The target is the universal stress protein from Spirosoma.

Target sequence: MAFQNILMAVDASPYSLKSTQAGFDLARSCGADVTLIYVIDPVLEMGNIDGGEFPDQARQRERAAGQTLLDNLKQSAGSGLTVQTLMPEGKPEETILAAVEDAGADLLVIGTHDRSGLLHLLQGSMTDYVLRHSKVPVLVVPTHLQD

Starting binder sequence: SEEEKEEEEMEKALKRVYRILKGISKKPIEEESFGDFRAYRAGNLFLFFHKPTGRVFLRLSSDGDDDFNLLNIPLETTEESIESMIRFLEERSR

Predicted starting complex, target first:
């Protein structure tokens, strides 16, 4: 049986559209349901205290950005896919893997900006952590920053 | 030999994915090696095997496009799932 439940991890980067589109295309071809996950990392959202930004303001801004992204991506999927969205808080790699298990996903899609080559893919990144610990296949969609 | 049999057992996951790729691909498949990797190339679709870890990957490389796709394939992945992914990647390789 082909994939039935695809979990896709997304972020606020302008390249999430490309990785999500690949995941949507695959879901359509398999007749799979999709869950989009945007993880709020409390450590990364502490804000800039020296610049007068408090952690609550930074976290609220990140949540607003995440919700807008998830709404837009879900709308872009069209009526041919069943799409759900999640925005949990936690350490990204651990939270994503827990969501795979909880949602009963049989494929995980993640994007990465890492282009350091095949050898570097197996060392020391969040992507490498996910690849080492995932019990399901992982589709990694590398993207480039290009002007 | 026993060494050949042991090597073939370590490569069992690779052979499974390769068989499916060969059955689907209409392009010639070329074998390459670099460092700890063995690679099989069908046009811009690559099947990689990392010898030290036994990990198997599929990667689609696109000319003039910044996107690559890489699929890590755990041992317990069903043949139907592998076939679906390879067909999806082959469609995009055209």
């Amino acid at each position: 049986m082909a994939f039935q439940n695809i979990l896709m991890a997304v972020d606020a980067s302008p390249y999430s559209l490309k990785s999500t589109q690949a995941g949507f295309d695959l879901a359509r071809s398999c007749g799979a349901d999709v869950t989009l996950i945007y993880v709020i990392d409390p450590v990364l959202e502490m804000g800039n205290i020296d610049g007068g930004e408090f952690p609550d303001q930074a976290r609220q801004r990140e949540r607003a950005a995440g919700q807008t992204l998830l709404d837009n991506l879900k709308q872009s999927a069209g009526s041919g896919l069943t799409v759900q969205t999640l925005m949990p808080e936690g350490k990204p790699e651990e939270t994503i893997l827990a969501a795979v298990e909880d949602a009963g996903a049989d494929l995980l899609v993640i994007g990465t900006h890492d282009r350091s080559g095949l050898l570097h893919l197996l060392q020391g990144s969040m992507t490498d952590y996910v690849l080492r610990h995932s019990k399901v296949p992982v589709l990694v969609v590398p993207t480039h920053l290009q002007d | 030999s026993e060494e050949e049999k042991e090597e073939e057992e370590m490569e069992k996951a690779l052979k499974r994915v390769y068989r499916i790729l060969k059955g689907i691909s209409k392009k010639p498949i070329e074998e390459e090696s670099f460092g700890d990797f063995r690679a099989y190339r069908a046009g811009n679709l690559f099947l990689f095997f990392h010898k030290p870890t036994g990990r198997v990957f599929l990667r689609l490389s696109s000319d003039g496009d910044d996107d690559f796709n890489l699929l890590n394939i755990p041992l317990e992945t069903t043949e139907e799932s592998i076939e679906s992914m390879i067909r999806f990647l082959e469609e995009r390789s055209r």

Every structure here, and every verdict on how well a design binds, is a computed prediction of interface quality that no experiment has backed.

## Mutant 1: D66N and L70P

Both substitutions fall in the binder's strand 5, which runs beside the target strand holding Val138 to Pro142. In the starting design, the first incumbent, Asp66 only grazes the target's Lys18 and Pro142, and Leu70 sits lightly against Val138 and Leu139. D66N removes a negative charge; L70P swaps a flexible greasy side chain for a rigid ring. The pair is predicted to be harmful, and the incumbent stays. The model offers no trustworthy placement for either new residue, so the cause has to be inferred: proline has no backbone N-H to offer a neighboring strand, which makes it a poor fit for a strand. D66N may contribute too.

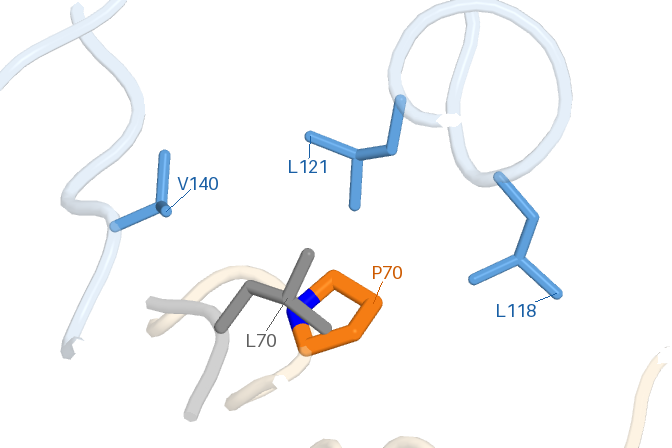
L70P on the binder, with the old side chain in gray, the new one in orange, and the target's Leu118, Leu121 and Val140 in blue. The close-ups each come from a single predicted structure, whose polar contacts are dashed; the text counts only contacts that most of the models share.

## Mutant 2: D66R and N72S

Position 66 is tried again, now with its charge reversed, alongside a smaller residue at 72. The incumbent's Asn72 makes only slight contact with the target's Leu131, Pro137 and Val138. Together the substitutions are computed to be favorable, and this mutant becomes the incumbent. Arg66 now hydrogen-bonds to the target's Gln146, although it also lies near Arg115, a like charge that should count against it. Ser72 pairs backbone to backbone with Val138, and the binder's Pro74 gains contact with Lys135. The new hydrogen bonds are a plausible reason for the gain, but the two substitutions can't be separated.

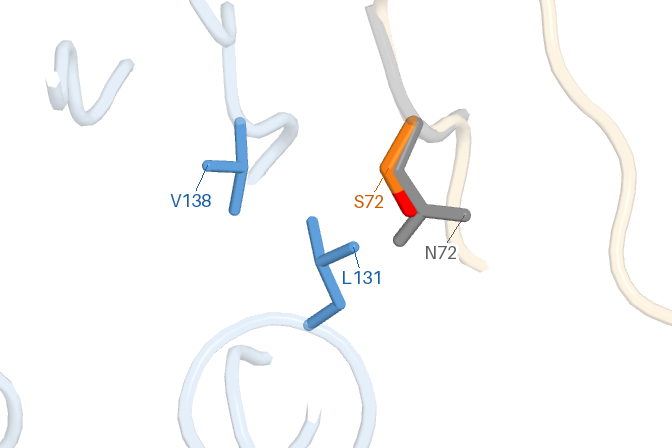
N72S on the binder, near the target's Leu131 and Val138.

## Mutant 3: L71F, S81D and S84A

One substitution is in strand 5 and two are in the binder's helix 2. Leu71 packs against the target's Pro137 and Leu139. Ser81 hydrogen-bonds to the backbone of Ala2 and touches Phe3, while Ser84 rests on Ala2. The triple substitution is predicted to be strongly helpful, and it replaces the incumbent. Phe71 now reaches the target's Leu26, Leu107 and Leu139, Asp81 hydrogen-bonds to the backbone of Phe3, and Ala84 packs on Phe3. A larger aromatic ring among leucines probably buries more greasy surface, but the shares of the three changes are unknown.

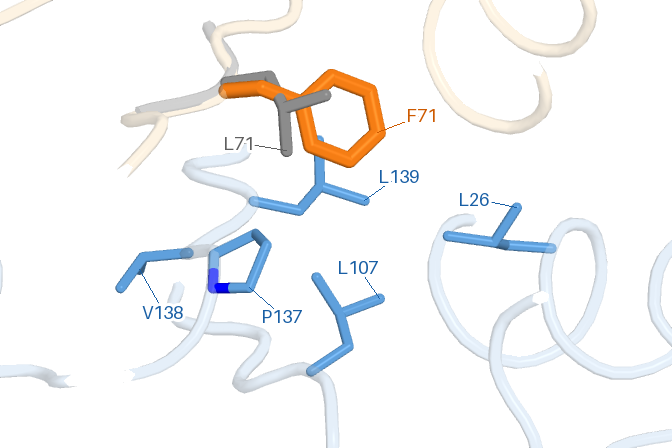
L71F on the binder, among the target's Leu26, Leu107, Pro137, Val138 and Leu139.

## Mutant 4: F37I, P74I and F88L

Three greasy residues give way to other greasy residues. Phe37, in strand 2, covers the target's Leu118, Leu119 and Leu122. Pro74, in a loop, lies on Lys135, Val136 and Pro137. Phe88, in helix 2, packs against Asp25 and Leu26. This mutant is predicted to be severely harmful, so the incumbent is kept. The model can't place the new side chains with any confidence. Two of the three substitutions trade an aromatic ring for a smaller branched chain, which likely leaves leucines less well covered, but any of the three could be to blame.

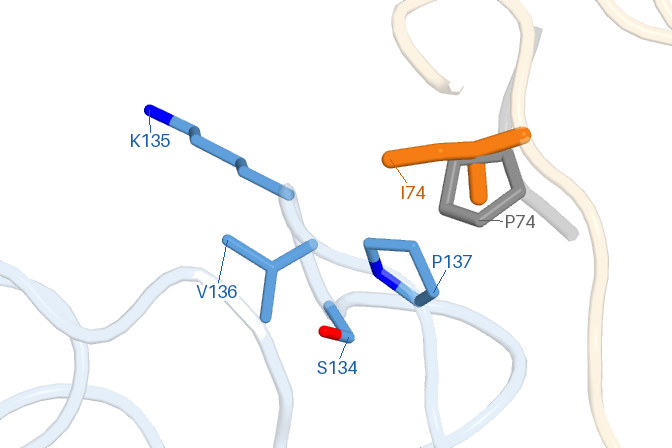
P74I on the binder, beside the target's Ser134, Lys135, Val136 and Pro137.

## Mutant 5: L70Q and F88E

Here two greasy contacts become polar. In the incumbent, Leu70 packs on the target's Leu118 and Val140 and pairs with Val140 through the backbone; Phe88 packs on Asp25 and Leu26. The combination is computed to be strongly unfavorable and is dropped. Again there is no reliable pose to inspect. Glutamine and glutamate both pay a cost when they leave water for a greasy surface, and Glu88 would also bring a negative charge near the target's Asp25. Either change could do the damage.

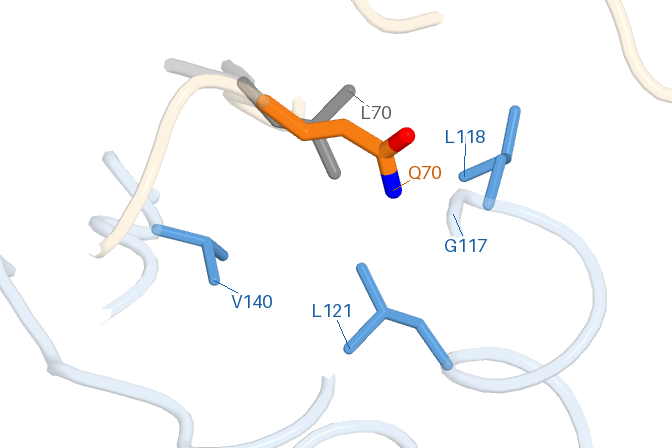
L70Q on the binder, laid onto the earlier design's pose, near the target's Gly117, Leu118, Leu121 and Val140.

## Mutant 6: N69F

This is a single substitution, so whatever happens belongs to it. Asn69, in strand 5, packs on the target's Leu139. Replacing it with phenylalanine is predicted to be helpful, and the mutant becomes the incumbent. Phe69 keeps Leu139 and adds Val141, while the binder's Phe88 shifts from Asp25 toward Leu139. The likely reason is simple: a greasy ring suits a surface of leucine and valine better than a polar amide does.

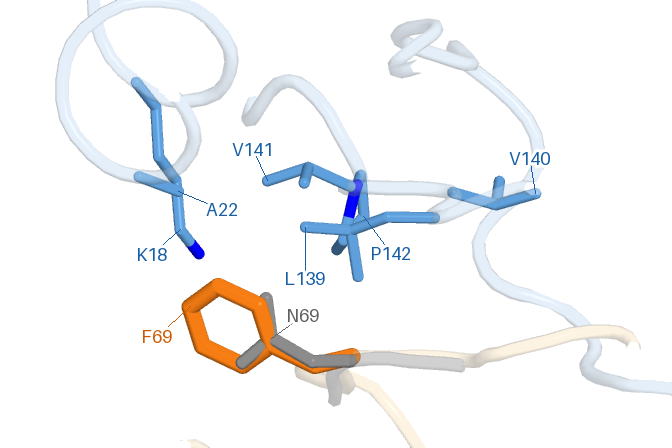
N69F on the binder, with the target's Lys18, Ala22, Leu139, Val140, Val141 and Pro142.

## Mutant 7: R59P and L70D

Arg59, in strand 4, only brushes the target's Gly117. Leu70 still packs on Leu118 and Val140 and holds its backbone pairing with Val140. The two substitutions together are computed to be strongly unfavorable, and the incumbent stands. Asp70 keeps the backbone pairing but touches only Leu121. Farther away, the binder's Arg55 trades its salt bridge with Asp128 for hydrogen bonds to the backbone of Leu131 and Ser134, and contacts to Phe3 from positions 81 and 84 are lost. A charged residue among leucines and valine is a likely problem, though proline in strand 4 may matter as well.

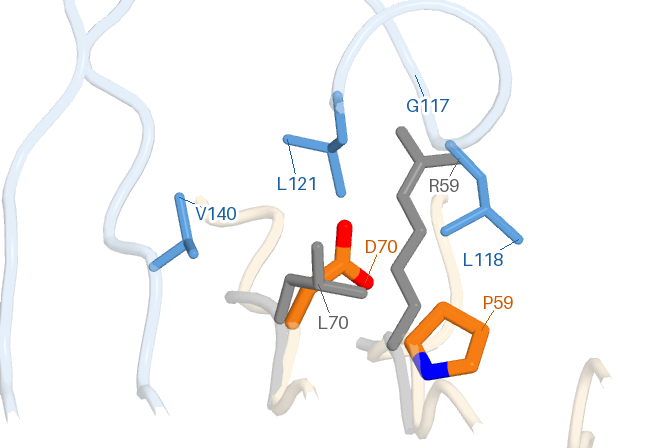
L70D and R59P on the binder, near the target's Gly117, Leu118, Leu121 and Val140.

## Mutant 8: F68Y and F88Q

Phe68 in strand 5 packs on the target's Pro142, and Phe88 in helix 2 packs on Ala22, Leu26 and Leu139. F68Y adds one hydroxyl to a ring; F88Q removes a ring altogether. The pair is predicted to be severely harmful, and nothing is carried forward. No dependable pose exists for the new residues. F88Q is the more drastic change in chemistry, putting a polar amide where an aromatic ring met greasy residues, so it is the stronger suspect, but this mutant alone can't prove it.

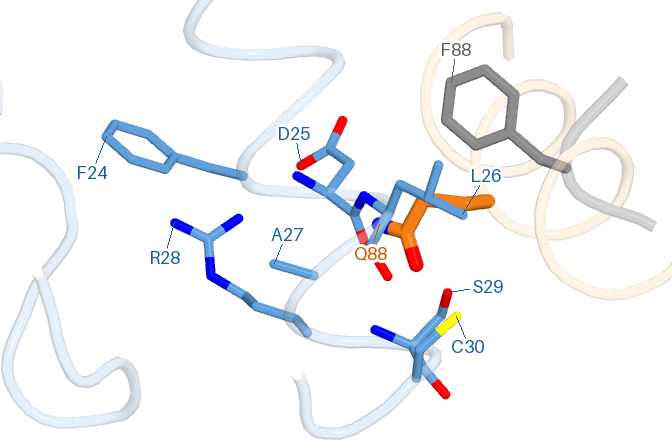
F88Q on the binder, laid onto the earlier design's pose, near the target's Phe24, Asp25, Leu26, Ala27, Arg28, Ser29 and Cys30.

## Mutant 9: R59T and F68M

The same two strands are revisited with different residues. Arg59 still does little more than brush Gly117, and Phe68 packs on Pro142. These substitutions are predicted to be harmless, neither gain nor loss, and the incumbent is retained. Thr59 has no steady contact with the target, and Met68 sits only loosely near Val140 and Pro142. Losing the phenylalanine ring at 68 appears to cost little, perhaps because methionine is also greasy and the original contact was small.

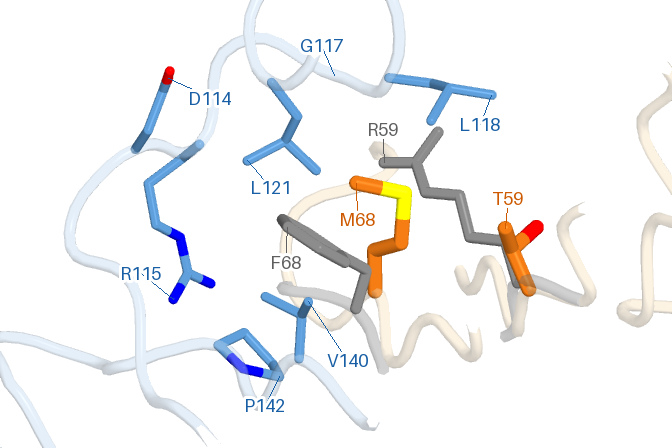
F68M and R59T on the binder, near the target's Asp114, Arg115, Gly117, Leu118, Leu121, Val140 and Pro142.

## Mutant 10: R55F, L70E and A84W

Arg55, in strand 4, forms a salt bridge with the target's Asp128 while lying against Arg132, a like charge. Leu70 makes its usual contacts with Leu118 and Val140, and Ala84 packs on Phe3. The triple substitution is computed to be unfavorable, and the incumbent remains. The new residues do find partners: Phe55 meets Leu121 and Leu131, Glu70 hydrogen-bonds to the backbone of Leu118, and Trp84 spreads over Ala2, Phe3, Leu26, Ser29 and Cys30. More contact is evidently not enough. The lost salt bridge and a charge set among greasy residues are reasonable suspects.

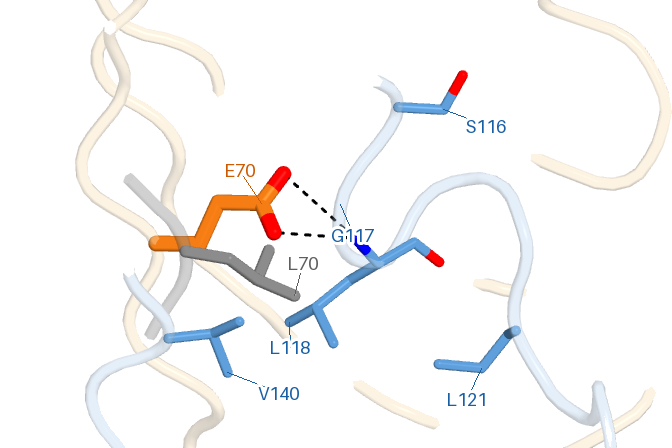
L70E on the binder, near the target's Ser116, Gly117, Leu118, Leu121 and Val140.

## Mutant 11: F69Y and A84L

Phe69 packs on the target's Leu139 and Val141, and Ala84 on Phe3. One substitution adds a hydroxyl, the other adds bulk. Together they are predicted to be harmful, leaving the incumbent in place. Tyr69 keeps Val141 but loses Leu139. Leu84 actually gains Leu26 and Cys30, while elsewhere the binder's Asp67 loses its salt bridge with Lys18 and Phe68 lets go of Pro142. A polar hydroxyl may sit poorly in so greasy a spot, but the blame can't be assigned.

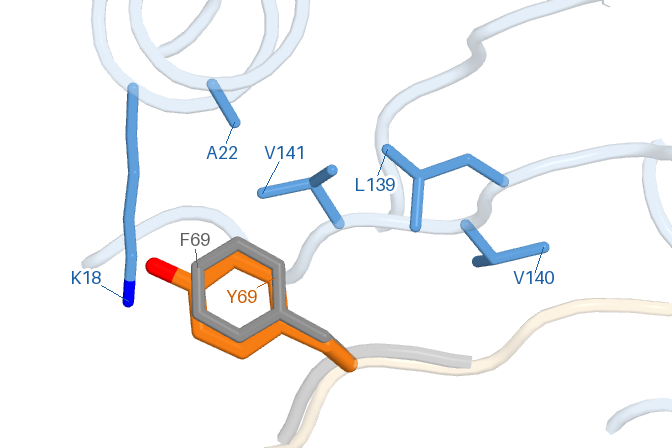
F69Y on the binder, near the target's Lys18, Ala22, Leu139, Val140 and Val141.

## Mutant 12: F57V, F69W and M85S

Phe57, in strand 4, packs on the target's Leu118 and Leu122. Phe69 packs on Leu139 and Val141, and Met85, in helix 2, on Phe3 and Pro137. The three substitutions are computed to be unfavorable, and the incumbent holds. Val57 has no steady contact left, Ser85 scarcely meets Phe3, and Trp69 exchanges Leu139 for Ala22. The shrinkage at 57 and 85 probably strips away greasy contact; whether tryptophan itself is a problem at 69 stays open.

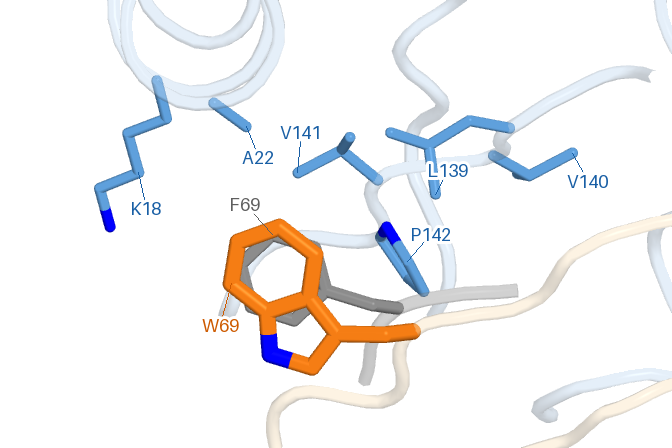
F69W on the binder, near the target's Lys18, Ala22, Leu139, Val140, Val141 and Pro142.

## Mutant 13: R66K and A84L

Arg66 lies near the target's Arg115, and lysine would keep the positive charge. Ala84 is again enlarged to leucine. The pair is predicted to be harmful, so the incumbent doesn't change. Lys66 packs on His144, and Leu84 touches Phe3 and Cys30, yet Asp81 loses its hydrogen bond to the backbone of Phe3 and Phe88 loses Leu139. One possibility is that the bulkier residue at 84 disturbs its neighbors on the helix, but the contacts don't settle it.

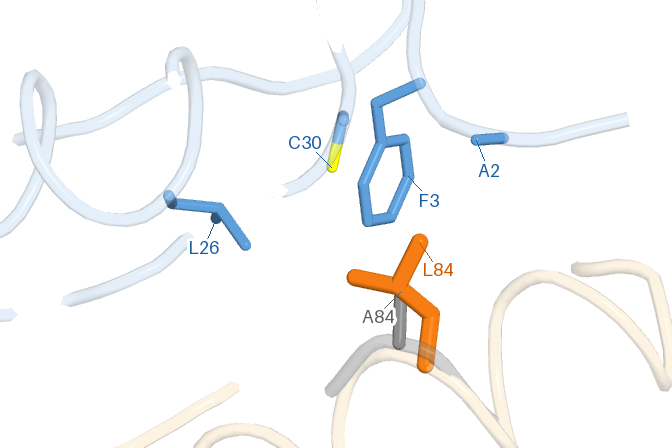
A84L on the binder, near the target's Ala2, Phe3, Leu26 and Cys30.

## Mutant 14: D67I and D81N

Asp67, in strand 5, forms a salt bridge with the target's Lys18 and a hydrogen bond to His144. Asp81 hydrogen-bonds to the backbone of Phe3 and packs on its side chain. Both substitutions remove a negative charge, and together they are computed to be unfavorable; the incumbent is unchanged. Asn81 keeps the contacts of Asp81, whereas Ile67 keeps neither polar partner and touches only Gly117. The loss at 67 is therefore the more visible one, though not a proven cause.

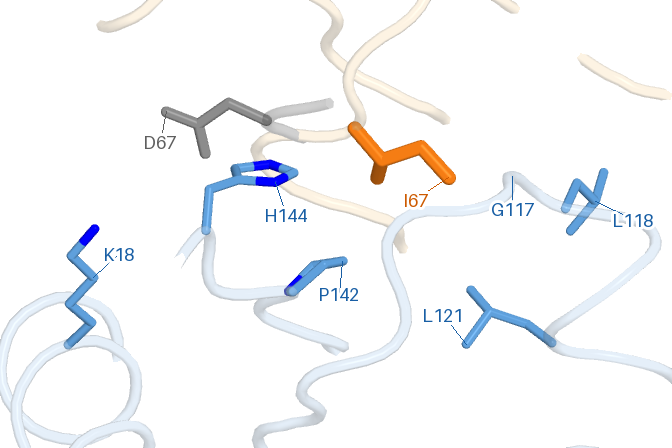
D67I on the binder, near the target's Lys18, Gly117, Leu118, Leu121, Pro142 and His144.

## Mutant 15: D67Y and F68Q

Position 67 now receives a large aromatic residue, and its neighbor Phe68, which packs on Pro142, becomes polar. Asp67 starts with the same salt bridge to Lys18 and hydrogen bond to His144. The pair is predicted to be helpful, and it becomes the incumbent. Tyr67 gives up the salt bridge but packs on the target's Arg115, Leu121, Val140 and Pro142, and its backbone hydrogen-bonds to His144. Gln68 makes only light contact. The broad aromatic surface of Tyr67 likely repays the lost charge pair, though the credit is formally shared.

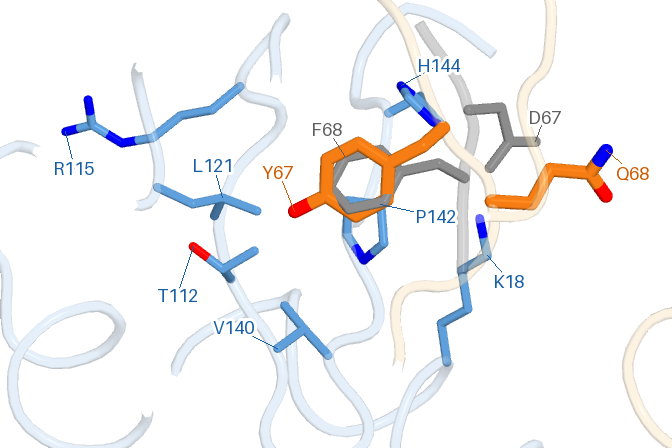
D67Y and F68Q on the binder, near the target's Lys18, Thr112, Arg115, Leu121, Val140, Pro142 and His144.

## Mutant 16: K12E, L14F and R94Q

Two of these positions are in helix 1 and one is at the binder's C-terminal end. None has a steady contact with the target. The substitutions are predicted to be harmless, with no real change, and the incumbent is kept. The new residues don't reach the target either; the only gain is the binder's Asp65 touching Gly117. Residues this far from the interface have little direct means of affecting it.

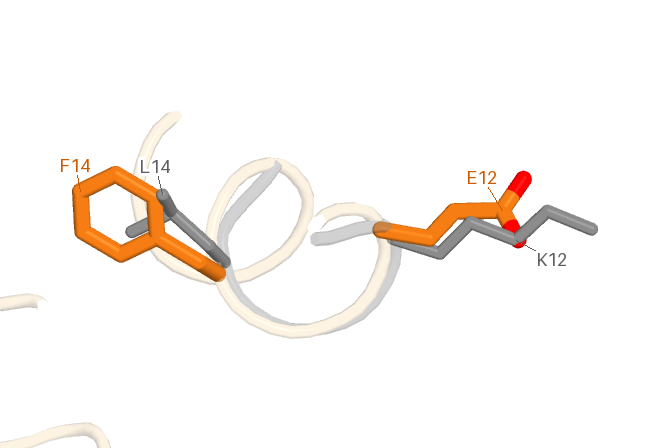
K12E and L14F on the binder, where no target residue is close enough to be drawn.

## Mutant 17: S25V and R92K

Ser25 lies in a loop away from the target. Arg92, in helix 2, forms a salt bridge with the target's Asp25. This pair, too, is computed to be neutral, and the incumbent carries on. Val25 still touches nothing on the target, and Lys92 keeps the salt bridge with Asp25. That fits simple charge logic: either positive residue can pair with the aspartate.

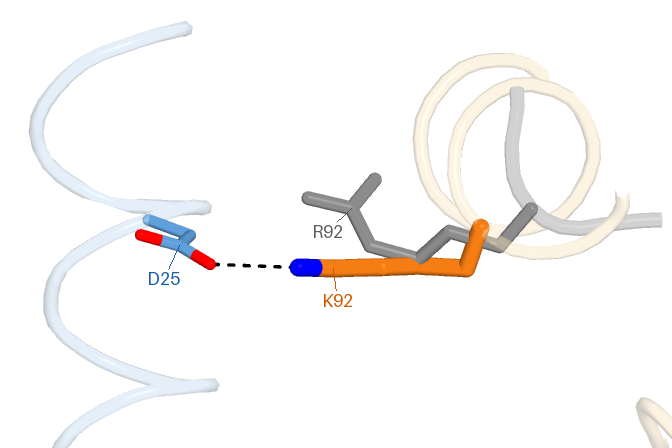
R92K on the binder, facing the target's Asp25.

## Mutant 18: K12E and Q68I

K12E returns, at a position that doesn't touch the target. Gln68 has light contact with Val140, Val141 and Pro142. The outcome is predicted to be harmless, about level with the incumbent, which stays. Ile68 has the same light contacts, and Tyr67 loses its backbone hydrogen bond to His144 without a noticeable penalty. Position 68 seems to care little whether its residue is polar or greasy, perhaps because it is so lightly engaged.

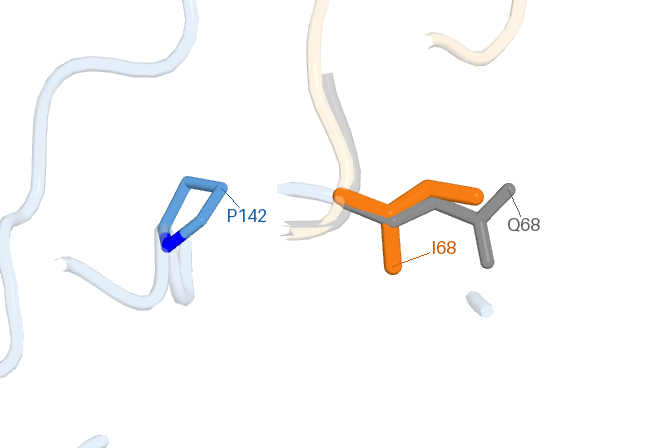
Q68I on the binder, near the target's Pro142.

## The best design

The overall best is mutant 15, which carries D66R, D67Y, F68Q, N69F, L71F, N72S, S81D and S84A. It is predicted to be far better than the starting design.

Final binder sequence: SEEEKEEEEMEKALKRVYRILKGISKKPIEEESFGDFRAYRAGNLFLFFHKPTGRVFLRLSSDGDRYQFLFSIPLETTEEDIEAMIRFLEERSR

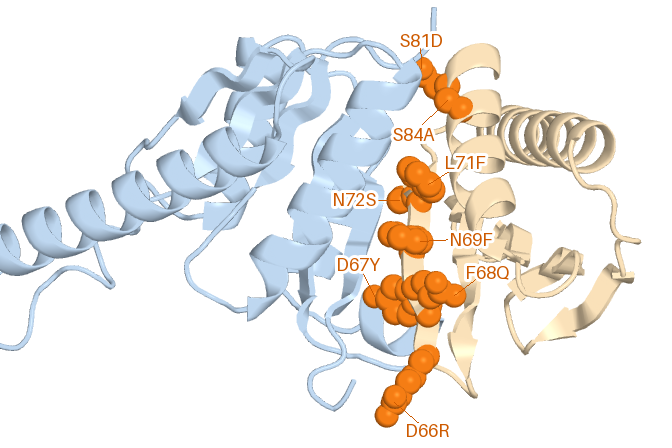
The whole final complex, with the target in pale blue, the binder in pale orange, and the side chains that differ from the start as orange spheres.

## What this target wants from a binder

The predictions favor a binder strand laid along the target's Val138 to Val141, with greasy side chains at its center. Phenylalanine at 69 has the clearest support, since N69F was tried alone. Phe71, among Leu26, Leu107 and Leu139, and Tyr67, over Leu121, Val140 and Pro142, arrived in winning combinations. Leucine is the safest choice at 70: proline, glutamine, aspartate and glutamate all appeared in losing mutants, though always with other substitutions. Position 68 is forgiving.

On helix 2, Phe88 looks important, because leucine, glutamate and glutamine there each accompanied a large predicted loss. Keep 84 small: alanine came in with a strong gain, while leucine and tryptophan appeared only in losing mutants, despite touching more of the target. Asp81 suits the backbone of Phe3, and a positive residue at 92 suits Asp25.

Charge needs a partner. In the final model, Arg66 pairs with the target's Asp114 and Asp147, and Arg55 with Asp128. Phe37, Phe57, Pro74 and Met85 cover greasy patches and are best left alone, although no substitution there was tested by itself. What the predictions warn against is polar or charged residues facing the leucines and valines, proline within the pairing strand, and added bulk at 84. Changes at positions far from the target, such as 12, should matter little to the interface.